Mutating a minibinder against an HK97 gp10 family phage protein

The target was an HK97 gp10 family phage protein from Streptomonospora, or possibly one domain of it, and the binder was a 65-residue helical miniprotein.

Target sequence: MRNHDRLTPSQQEALLREIGRTLVKAAPRNWDELTLECDALFDFSTTKATAVLDDGSTEQVSTPAEVAVKLGQLRAGMYSPGKGTWYKAVYRVTRPGRFKVHYSYDEEPSFPIPTHDHDFLVDSRVYPRDNDATPDWLRRRLAAALEAEAIAKANGN

Starting binder: QYNFTNGMLKKMLKDMKNKKEAKEEKKLFKEQIKKYSEEDLKKFVEEIAKEDPELAKDLLKELKK

Here is the predicted structure of the unmutated complex.
């Protein structure tokens, strides 16, 4: 599949419905609300899922690998030339099966391990943004990554 | 509890090889690898070996522990 094949709204909804069905299948039977959080770059991503149970308590939900695959397809298919794609998604399902999703295009993704500036340069080369669509934190990472790359190239020759 | 993609685990291996990892990153890597079946680990090793045979050797070394 090519990274820049744009998904229609109908195709996006189909992926979201598949994600929701998978989450419900993995969830405890007494779930009231499911939340799936995704932080992503081109090379790597993480997901975290939790359930609010009918007694108000919370429980971690183990997400099947296919959820990350479908989120990757969604992220690639939502690329808009000059606008990039999202870094974070929050997906919620409530009974009897209603879902909502929020995508963040400008919030820096958060990972449980350190990232390198180069990780963002790789992503930005696949999903380019115009200058006016580039938040300051991203601009700083890209500038640092480009400088480091230029230094490495000069020294490697 | 996070679910890490194969791409995330590959990044972590590269960080360890280049001595850029934090101490907790190594712990997280070991935790995530324990979730894999033997079959899934074999597929992951094969995937890595196609791109970077030396990195695949590092992965096998970590699995030996």
């Amino acid at each position: 599949m090519r990274n820049h094949d744009r998904l229609t709204p109908s195709q996006q909804e189909a992926l979201l419905r598949e994600i929701g069905r998978t989450l419900v299948k993995a969830a405890p039977r007494n779930w009231d609300e499911l939340t799936l959080e995704c932080d992503a770059l081109f090379d790597f991503s993480t997901t975290k899922a939790t359930a609010v149970l009918d007694d108000g308590s919370t429980e971690q939900v183990s997400t099947p690998a296919e959820v990350a695959v479908k989120l990757g397809q969604l992220r690639a298919g939502m690329y808009s030339p000059g606008k990039g794609t999202w870094y974070k998604a929050v997906y919620r399902v409530t009974r009897p099966g209603r879902f909502k999703v929020h995508y963040s295009y400008d919030e820096e993704p958060s990972f449980p391990i350190p990232t390198h500036d180069h990780d963002f340069l790789v992503d930005s080369r696949v999903y380019p943004r115009d200058n006016d669509a580039t938040p300051d934190w991203l601009r700083r990472r890209l500038a640092a990554a480009l400088e480091a790359e230029a230094i490495a190239k000069a020294n490697g020759n | 509890q996070y679910n890490f993609t194969n791409g995330m685990l590959k990044k972590m291996l590269k960080d360890m090889k280049n001595k850029k990892e934090a101490k907790e990153e190594k712990k997280l890597f070991k935790e995530q690898i324990k979730k894999y079946s033997e079959e899934d680990l074999k597929k992951f090793v094969e995937e890595i070996a196609k791109e970077d045979p030396e990195l695949a050797k590092d992965l096998l070394k970590e699995l030996k522990k």

The site lay along a target strand running from Phe44 to Lys48, with the loop from Phe111 to His116 and the helical Asp119 on one side and the stretch from Gln60 to Ala68 on the other. The binder's N-terminal loop paired with that strand, while its first helix rested against Phe44 and Ile113 of the target. All structures and binding effects described here came from computation, not experiment.

The first step was M12L, in the binder's first helix, where Met12 had packed against the target's Ile113. The predicted interface was better than that of the starting design, and the variant became the current lead. Leu12 kept the contact, while the binder's Met8 picked up the target's Pro112 and its Glu25 let go of Ile113. Leucine is less flexible than methionine and may have offered a similar hydrophobic surface at a lower cost of ordering.

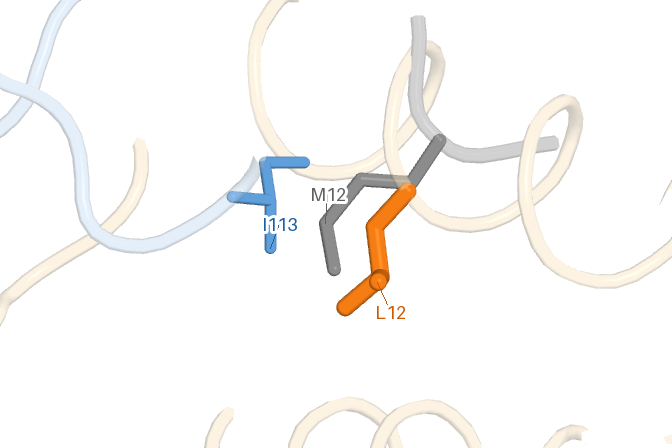
M12L beside the target's Ile113, with the old side chain in gray, the new one in orange and target residues in blue. Each close-up shows one of several predicted models, with close polar atoms joined by dashes; the discussion ignores those that don't recur across predictions.

Next came T5S, in the N-terminal loop. Thr5 had packed on the target's Ser45 and hydrogen-bonded to its backbone through both main chain and side chain. Predicted affinity improved, and the mutation was carried forward. Ser5 preserved all of this, the binder's Asp40 settled against the target's Ala65, and Met8 lost its new contact with Pro112. The hydroxyl was apparently the useful part, and shedding the methyl group may have eased the fit.

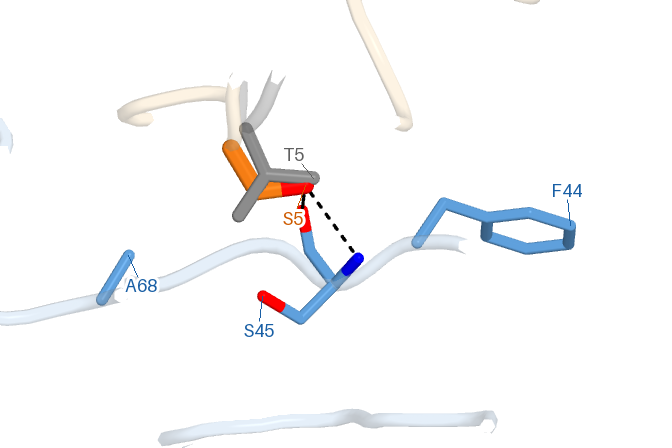
T5S with the target's Phe44, Ser45 and Ala68.

The third step combined Q1G, K20P and L28I. The binder's Gln1 had only brushed the target's Thr47, Lys48 and Gln60, Leu28 in the second helix had grazed Ile113, and Lys20 had no lasting contact. The variant showed essentially no change in computed affinity, so the current lead stood. Gly1 made a backbone hydrogen bond to Gln60, while Pro20 and Ile28 remained peripheral. The binder's Phe4 gained the target's Ile113, but Asp40 lost Ala65, and these small shifts may have cancelled out.

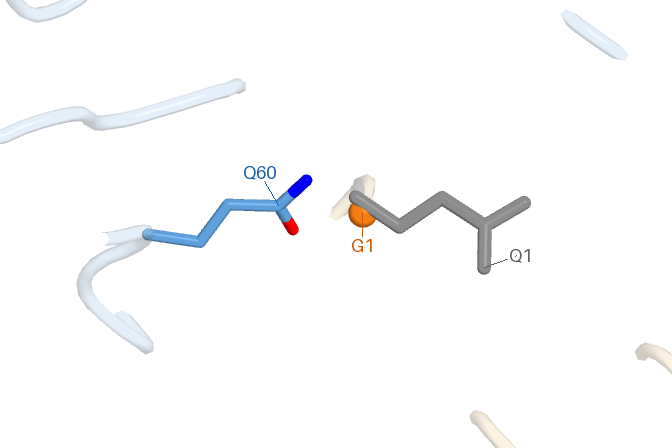
Q1G beside the target's Gln60.

The fourth step brought Q1G and L28I together with K11Y. Lys11, in the first helix, had packed on the target's Phe44 and Ile113, hydrogen-bonded to the backbone of Pro114 and formed a salt bridge with Asp119. The combination was predicted to enhance affinity, and all three mutations entered the current lead. Tyr11 packed on Phe44, Ile113, Thr115 and Asp119 and hydrogen-bonded to His116 and Asp119. Gly1 and Ile28 made only glancing contact, and the binder's Phe4 again reached Ile113. A broad ring with a polar tip plausibly outweighed the lost salt bridge, although K11Y was never tried alone.

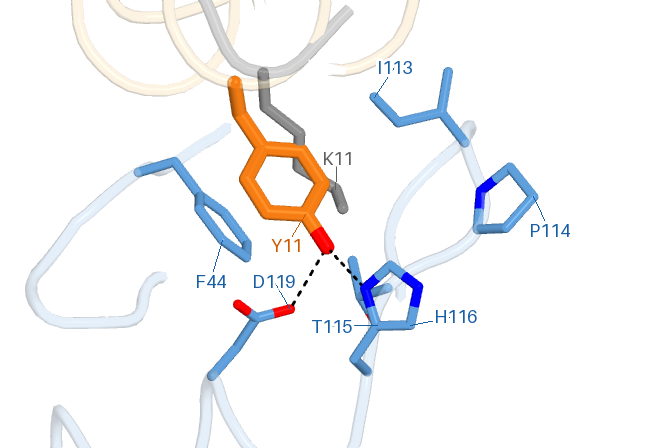
K11Y with the target's Phe44, Ile113 to His116, and Asp119.

N3F, D15L and I48V followed. By now the binder's Asn3 paired with the backbone of the target's Thr47 and also hydrogen-bonded to Ser62 and Thr63, including the latter's backbone. The binder's Asp15 and Ile48, in the first and third helices, had no persistent target contact. Against the current lead, modelled binding was far weaker, and no reliable placement of the binder emerged. Losing Asn3's polar contacts was a likely cause, but this step could not separate the three mutations.

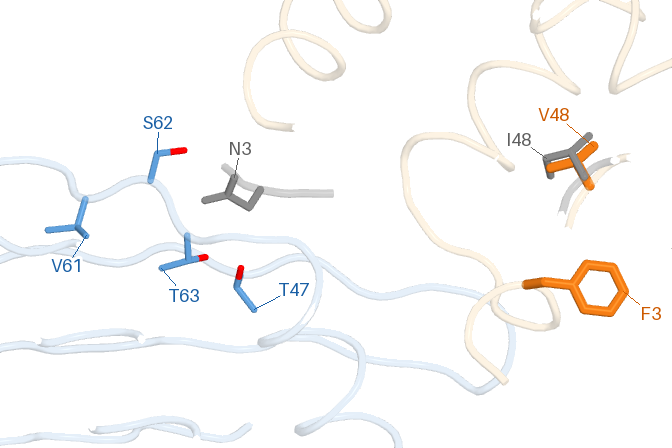
N3F and I48V, overlaid on the earlier design's pose, with the target's Thr47, Val61, Ser62 and Thr63.

The sixth step made N3F alone, replacing the same hydrogen-bonding asparagine. Predicted affinity went down sharply, again without a trustworthy pose. This mutation was therefore enough to cause a large loss by itself. A phenyl ring is bulky and cannot hydrogen-bond as an amide does, which probably suited it poorly to the target's Ser62 and Thr63.

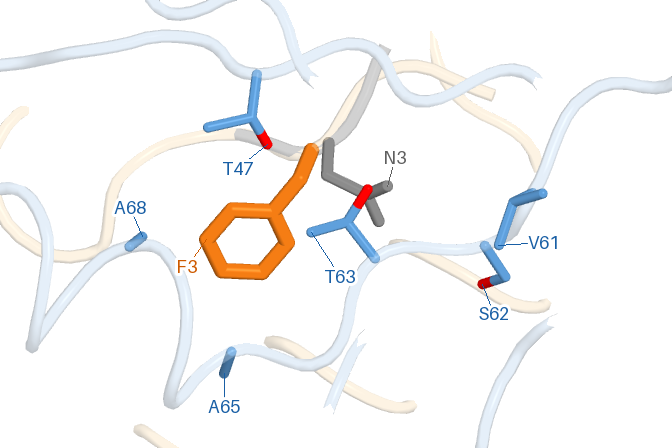
N3F with the target's Thr47, Val61 to Thr63, Ala65 and Ala68.

N3L then put a side chain of nearly asparagine's size next to those same polar partners. The computed interface was far worse than that of the current lead, and the binder's position was uncertain. Since leucine fared badly too, missing hydrogen bonds seemed a better explanation than bulk alone.

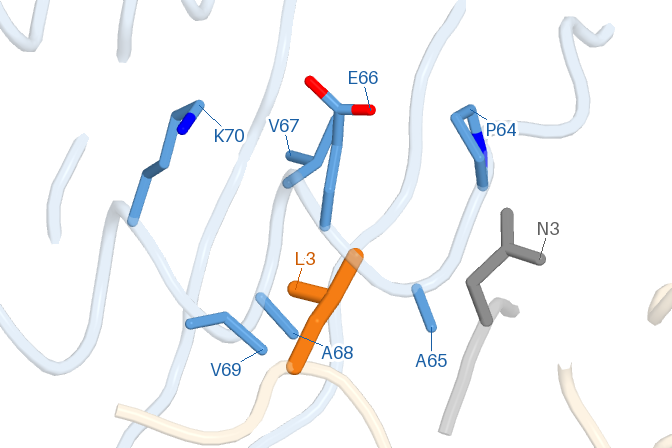
N3L, overlaid on the earlier design's pose, with the target's Pro64 to Lys70.

The eighth step was Y2I. The binder's Tyr2, in the N-terminal loop, had packed against the target's Lys48 and Pro112. Modelled affinity worsened greatly, and no convincing complex formed. Aromatic rings lie well against proline rings and the aliphatic part of lysine, and the shorter, branched isoleucine probably could not span the two.

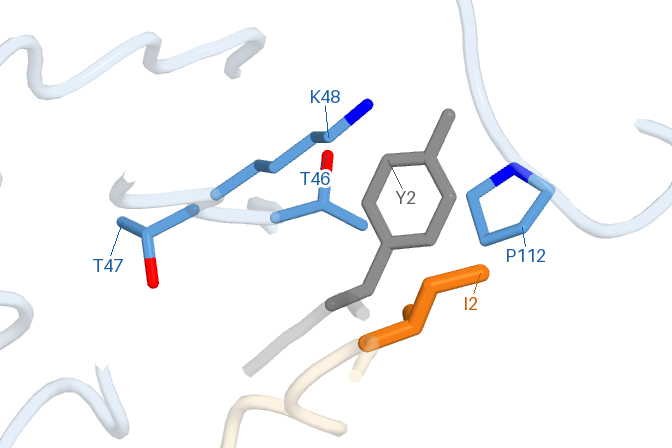
Y2I with the target's Thr46, Thr47, Lys48 and Pro112.

F4L, K35L and D40E came as a set. The binder's Phe4 had packed on the target's Thr46, Pro112 and Ile113. Lys35, in the second helix, had skimmed Ser62, and Asp40, in the third, had packed on Ala65 and hydrogen-bonded to its backbone. The variant gave a loss in predicted affinity. Leu35 and Glu40 behaved like the residues they replaced, but Leu4 no longer reached Ile113, and the binder's Tyr11 lost the target's Thr115. That pointed toward position 4 without proving it responsible.

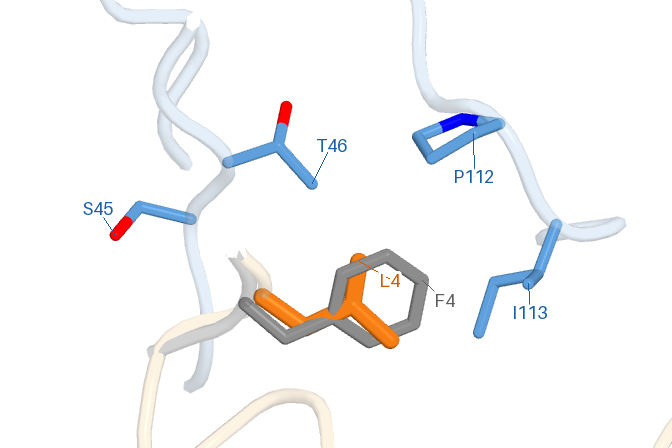
F4L with the target's Ser45, Thr46, Pro112 and Ile113.

The tenth step, F4Y, added a hydroxyl to the ring that sat against the target's Thr46, Pro112 and Ile113. In the modelled complex, this was an affinity-reducing change. Tyr4 kept all three partners, though the binder's Tyr11 again lost Thr115. The hydroxyl may have been awkward to fit into a largely nonpolar spot, but the contacts did not settle the matter.

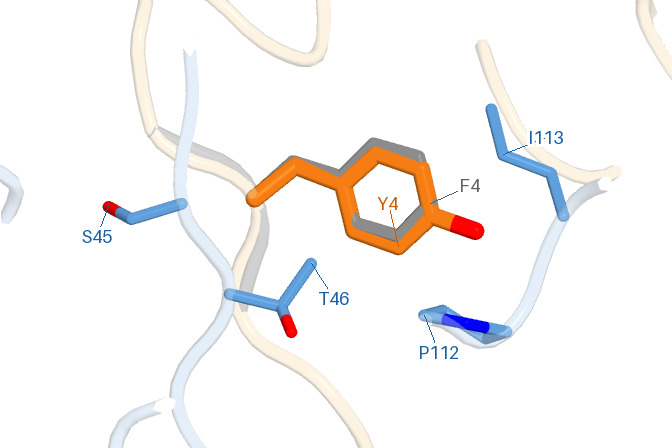
F4Y with the target's Ser45, Thr46, Pro112 and Ile113.

N6Y changed the start of the first helix, where the binder's Asn6 had only lightly touched the target's Ala65. Compared with the current lead, predicted binding was weaker. Tyr6 packed on Ala65, as did the binder's Tyr36, but Asp40 lost both its packing and its hydrogen bond there. The ring seemed to have displaced a more useful interaction than it supplied.

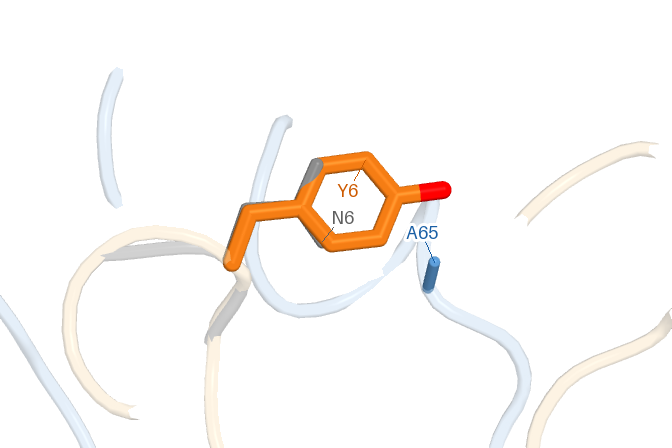
N6Y beside the target's Ala65.

The twelfth step joined F4I, L12A and D40T. All three original residues had been in contact with the target: Phe4 with Thr46, Pro112 and Ile113, Leu12 with Ile113, and Asp40 with Ala65. Expected affinity fell steeply, and the binder could not be placed with confidence. Shrinking two side chains around Ile113 plausibly left it poorly covered, though no single mutation could be blamed.

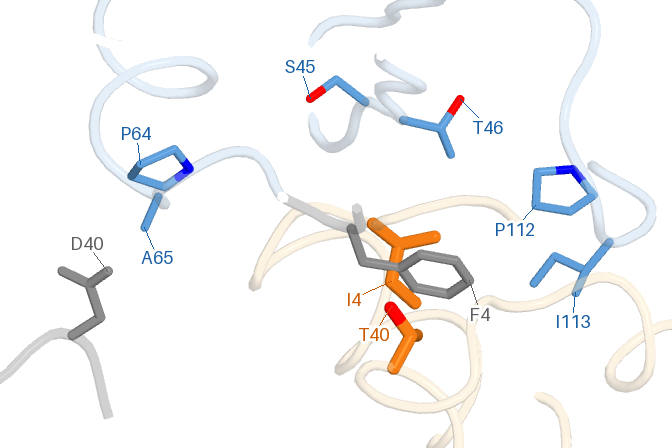
F4I and D40T with the target's Ser45, Thr46, Pro64, Ala65, Pro112 and Ile113.

N3D, K35M and D40N were tried next. Asn3 had bonded to the target's Thr47, Ser62 and Thr63, Lys35 had grazed Ser62, and Asp40 had held on to Ala65. The predicted interface was worse than that of the current lead. Asp3 retained the bonds to Thr47 and Thr63 and packed on Thr63, but lost Ser62. Met35 stayed marginal, and Asn40 only brushed Ala65. Either lost hydrogen bond could have mattered. Still, the binder kept a pose with a polar residue at position 3, as it had not with the hydrophobic ones.

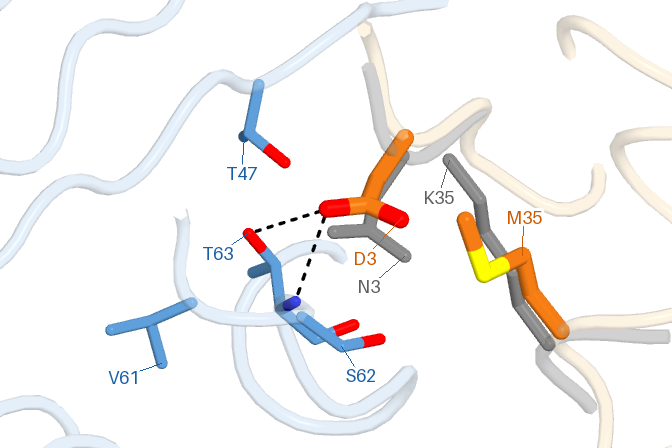
N3D and K35M with the target's Thr47, Val61, Ser62 and Thr63.

The fourteenth step was Y11L. The binder's Tyr11 had packed on the target's Phe44, Ile113, Thr115 and Asp119, with hydrogen bonds to His116 and Asp119. Computed affinity worsened greatly, leaving no dependable pose. Both lysine and tyrosine had offered a long nonpolar body with a polar end, so leucine probably lacked the reach and the hydrogen bonding this position needed.

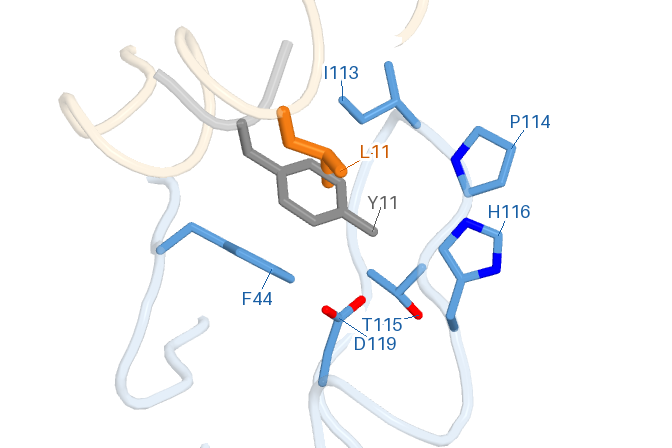
Y11L with the target's Phe44, Ile113 to His116, and Asp119.

F4L was then made by itself, removing the ring that touched the target's Thr46, Pro112 and Ile113. The variant showed a large loss in predicted affinity. As before, Leu4 missed Ile113 and the binder's Tyr11 lost Thr115, suggesting that leucine underfilled the space. The contacts did not explain why the loss had been milder alongside K35L and D40E.

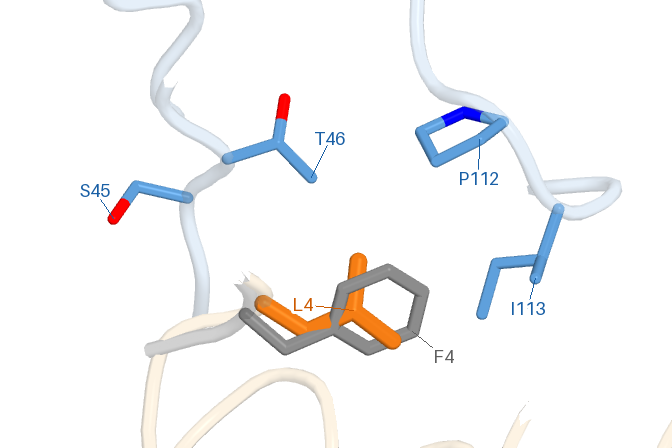
F4L with the target's Ser45, Thr46, Pro112 and Ile113.

S5N replaced the small serine that packed on the target's Ser45 and hydrogen-bonded to its backbone. The change was predicted to reduce affinity. Asn5 kept those interactions, added a hydrogen bond to the Ser45 side chain and packed on Phe44, while the binder's Tyr11 gained a bond to the backbone of the target's His116. However, Asp40 lost its hold on Ala65. That contact had also been absent with threonine here, so larger side chains may have tilted the binder away from it.

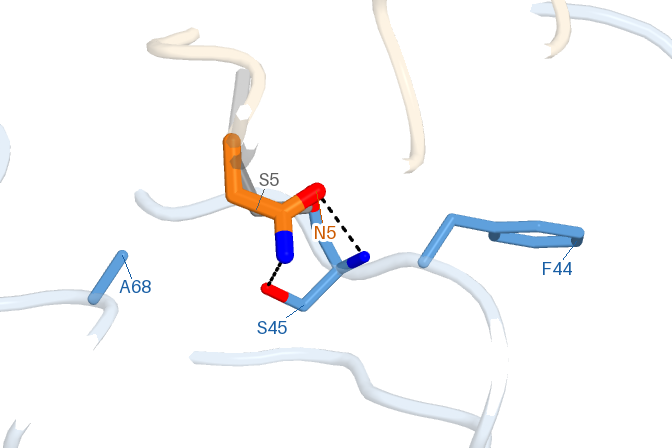
S5N with the target's Phe44, Ser45 and Ala68.

L12K swapped the binder leucine resting on the target's Ile113 for lysine. Against the current lead, predicted binding was far weaker, with no well-defined pose. Methionine and leucine had both been accommodated, so placing a charge against this hydrophobic patch was the likely problem.

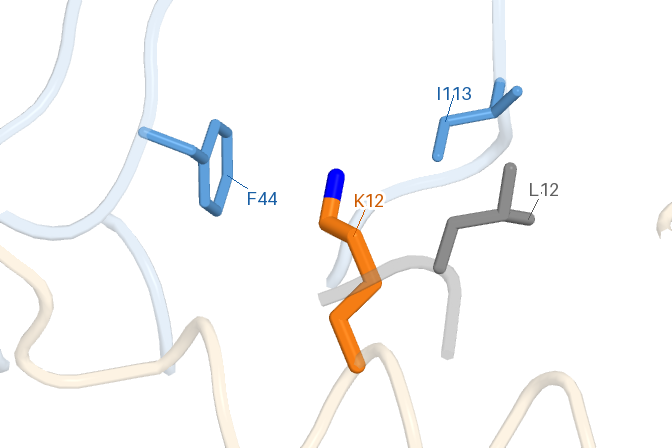
L12K, overlaid on the earlier design's pose, with the target's Phe44 and Ile113.

The best design overall was the one from the fourth step, carrying Q1G, T5S, K11Y, M12L and L28I. Its interface was confidently modelled, and it was predicted to bind far better than the starting design.

Final binder: GYNFSNGMLKYLLKDMKNKKEAKEEKKIFKEQIKKYSEEDLKKFVEEIAKEDPELAKDLLKELKK

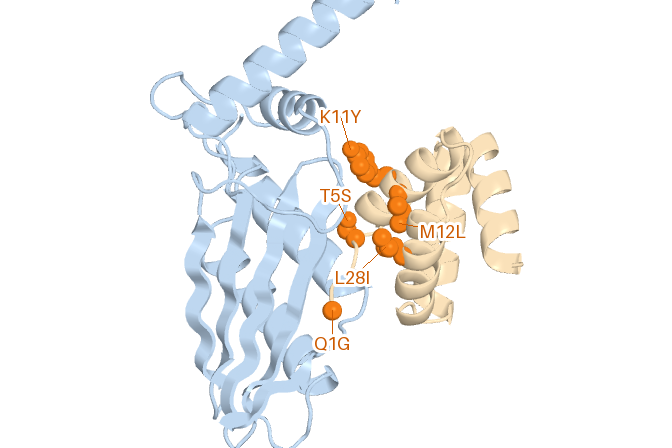
The whole final complex, with the target in pale blue, the binder in pale orange and side chains that differ from the start as orange spheres.

The predictions favored a binder that paired with the target's strand through the backbone of positions 3 and 5, with small polar side chains at both: Asn3 to bond with the target's Ser62 and Thr63, and Ser5 against Ser45. They favored aromatic rings between and beside these, with Tyr2 on the target's Lys48 and Pro112 and Phe4 on Thr46, Pro112 and Ile113.

In the first helix, the favored arrangement surrounded the target's Ile113 with Met8, Tyr11 and Leu12. Met8, which was never varied, also touched Phe44, Thr46 and Phe111, while Tyr11 reached on to hydrogen-bond with His116 and Asp119. The binder's Asp40 added an outlying contact with the target's Ala65 that appeared worth protecting.

The predictions argued against hydrophobic residues at binder position 3, aliphatic replacements for the rings at 2, 4 and 11, a hydroxyl on the ring at 4, extra bulk at 5 or 6, and a positive charge at 12. Added contacts did not improve the modelled interface when they came at the expense of the hold on Ala65.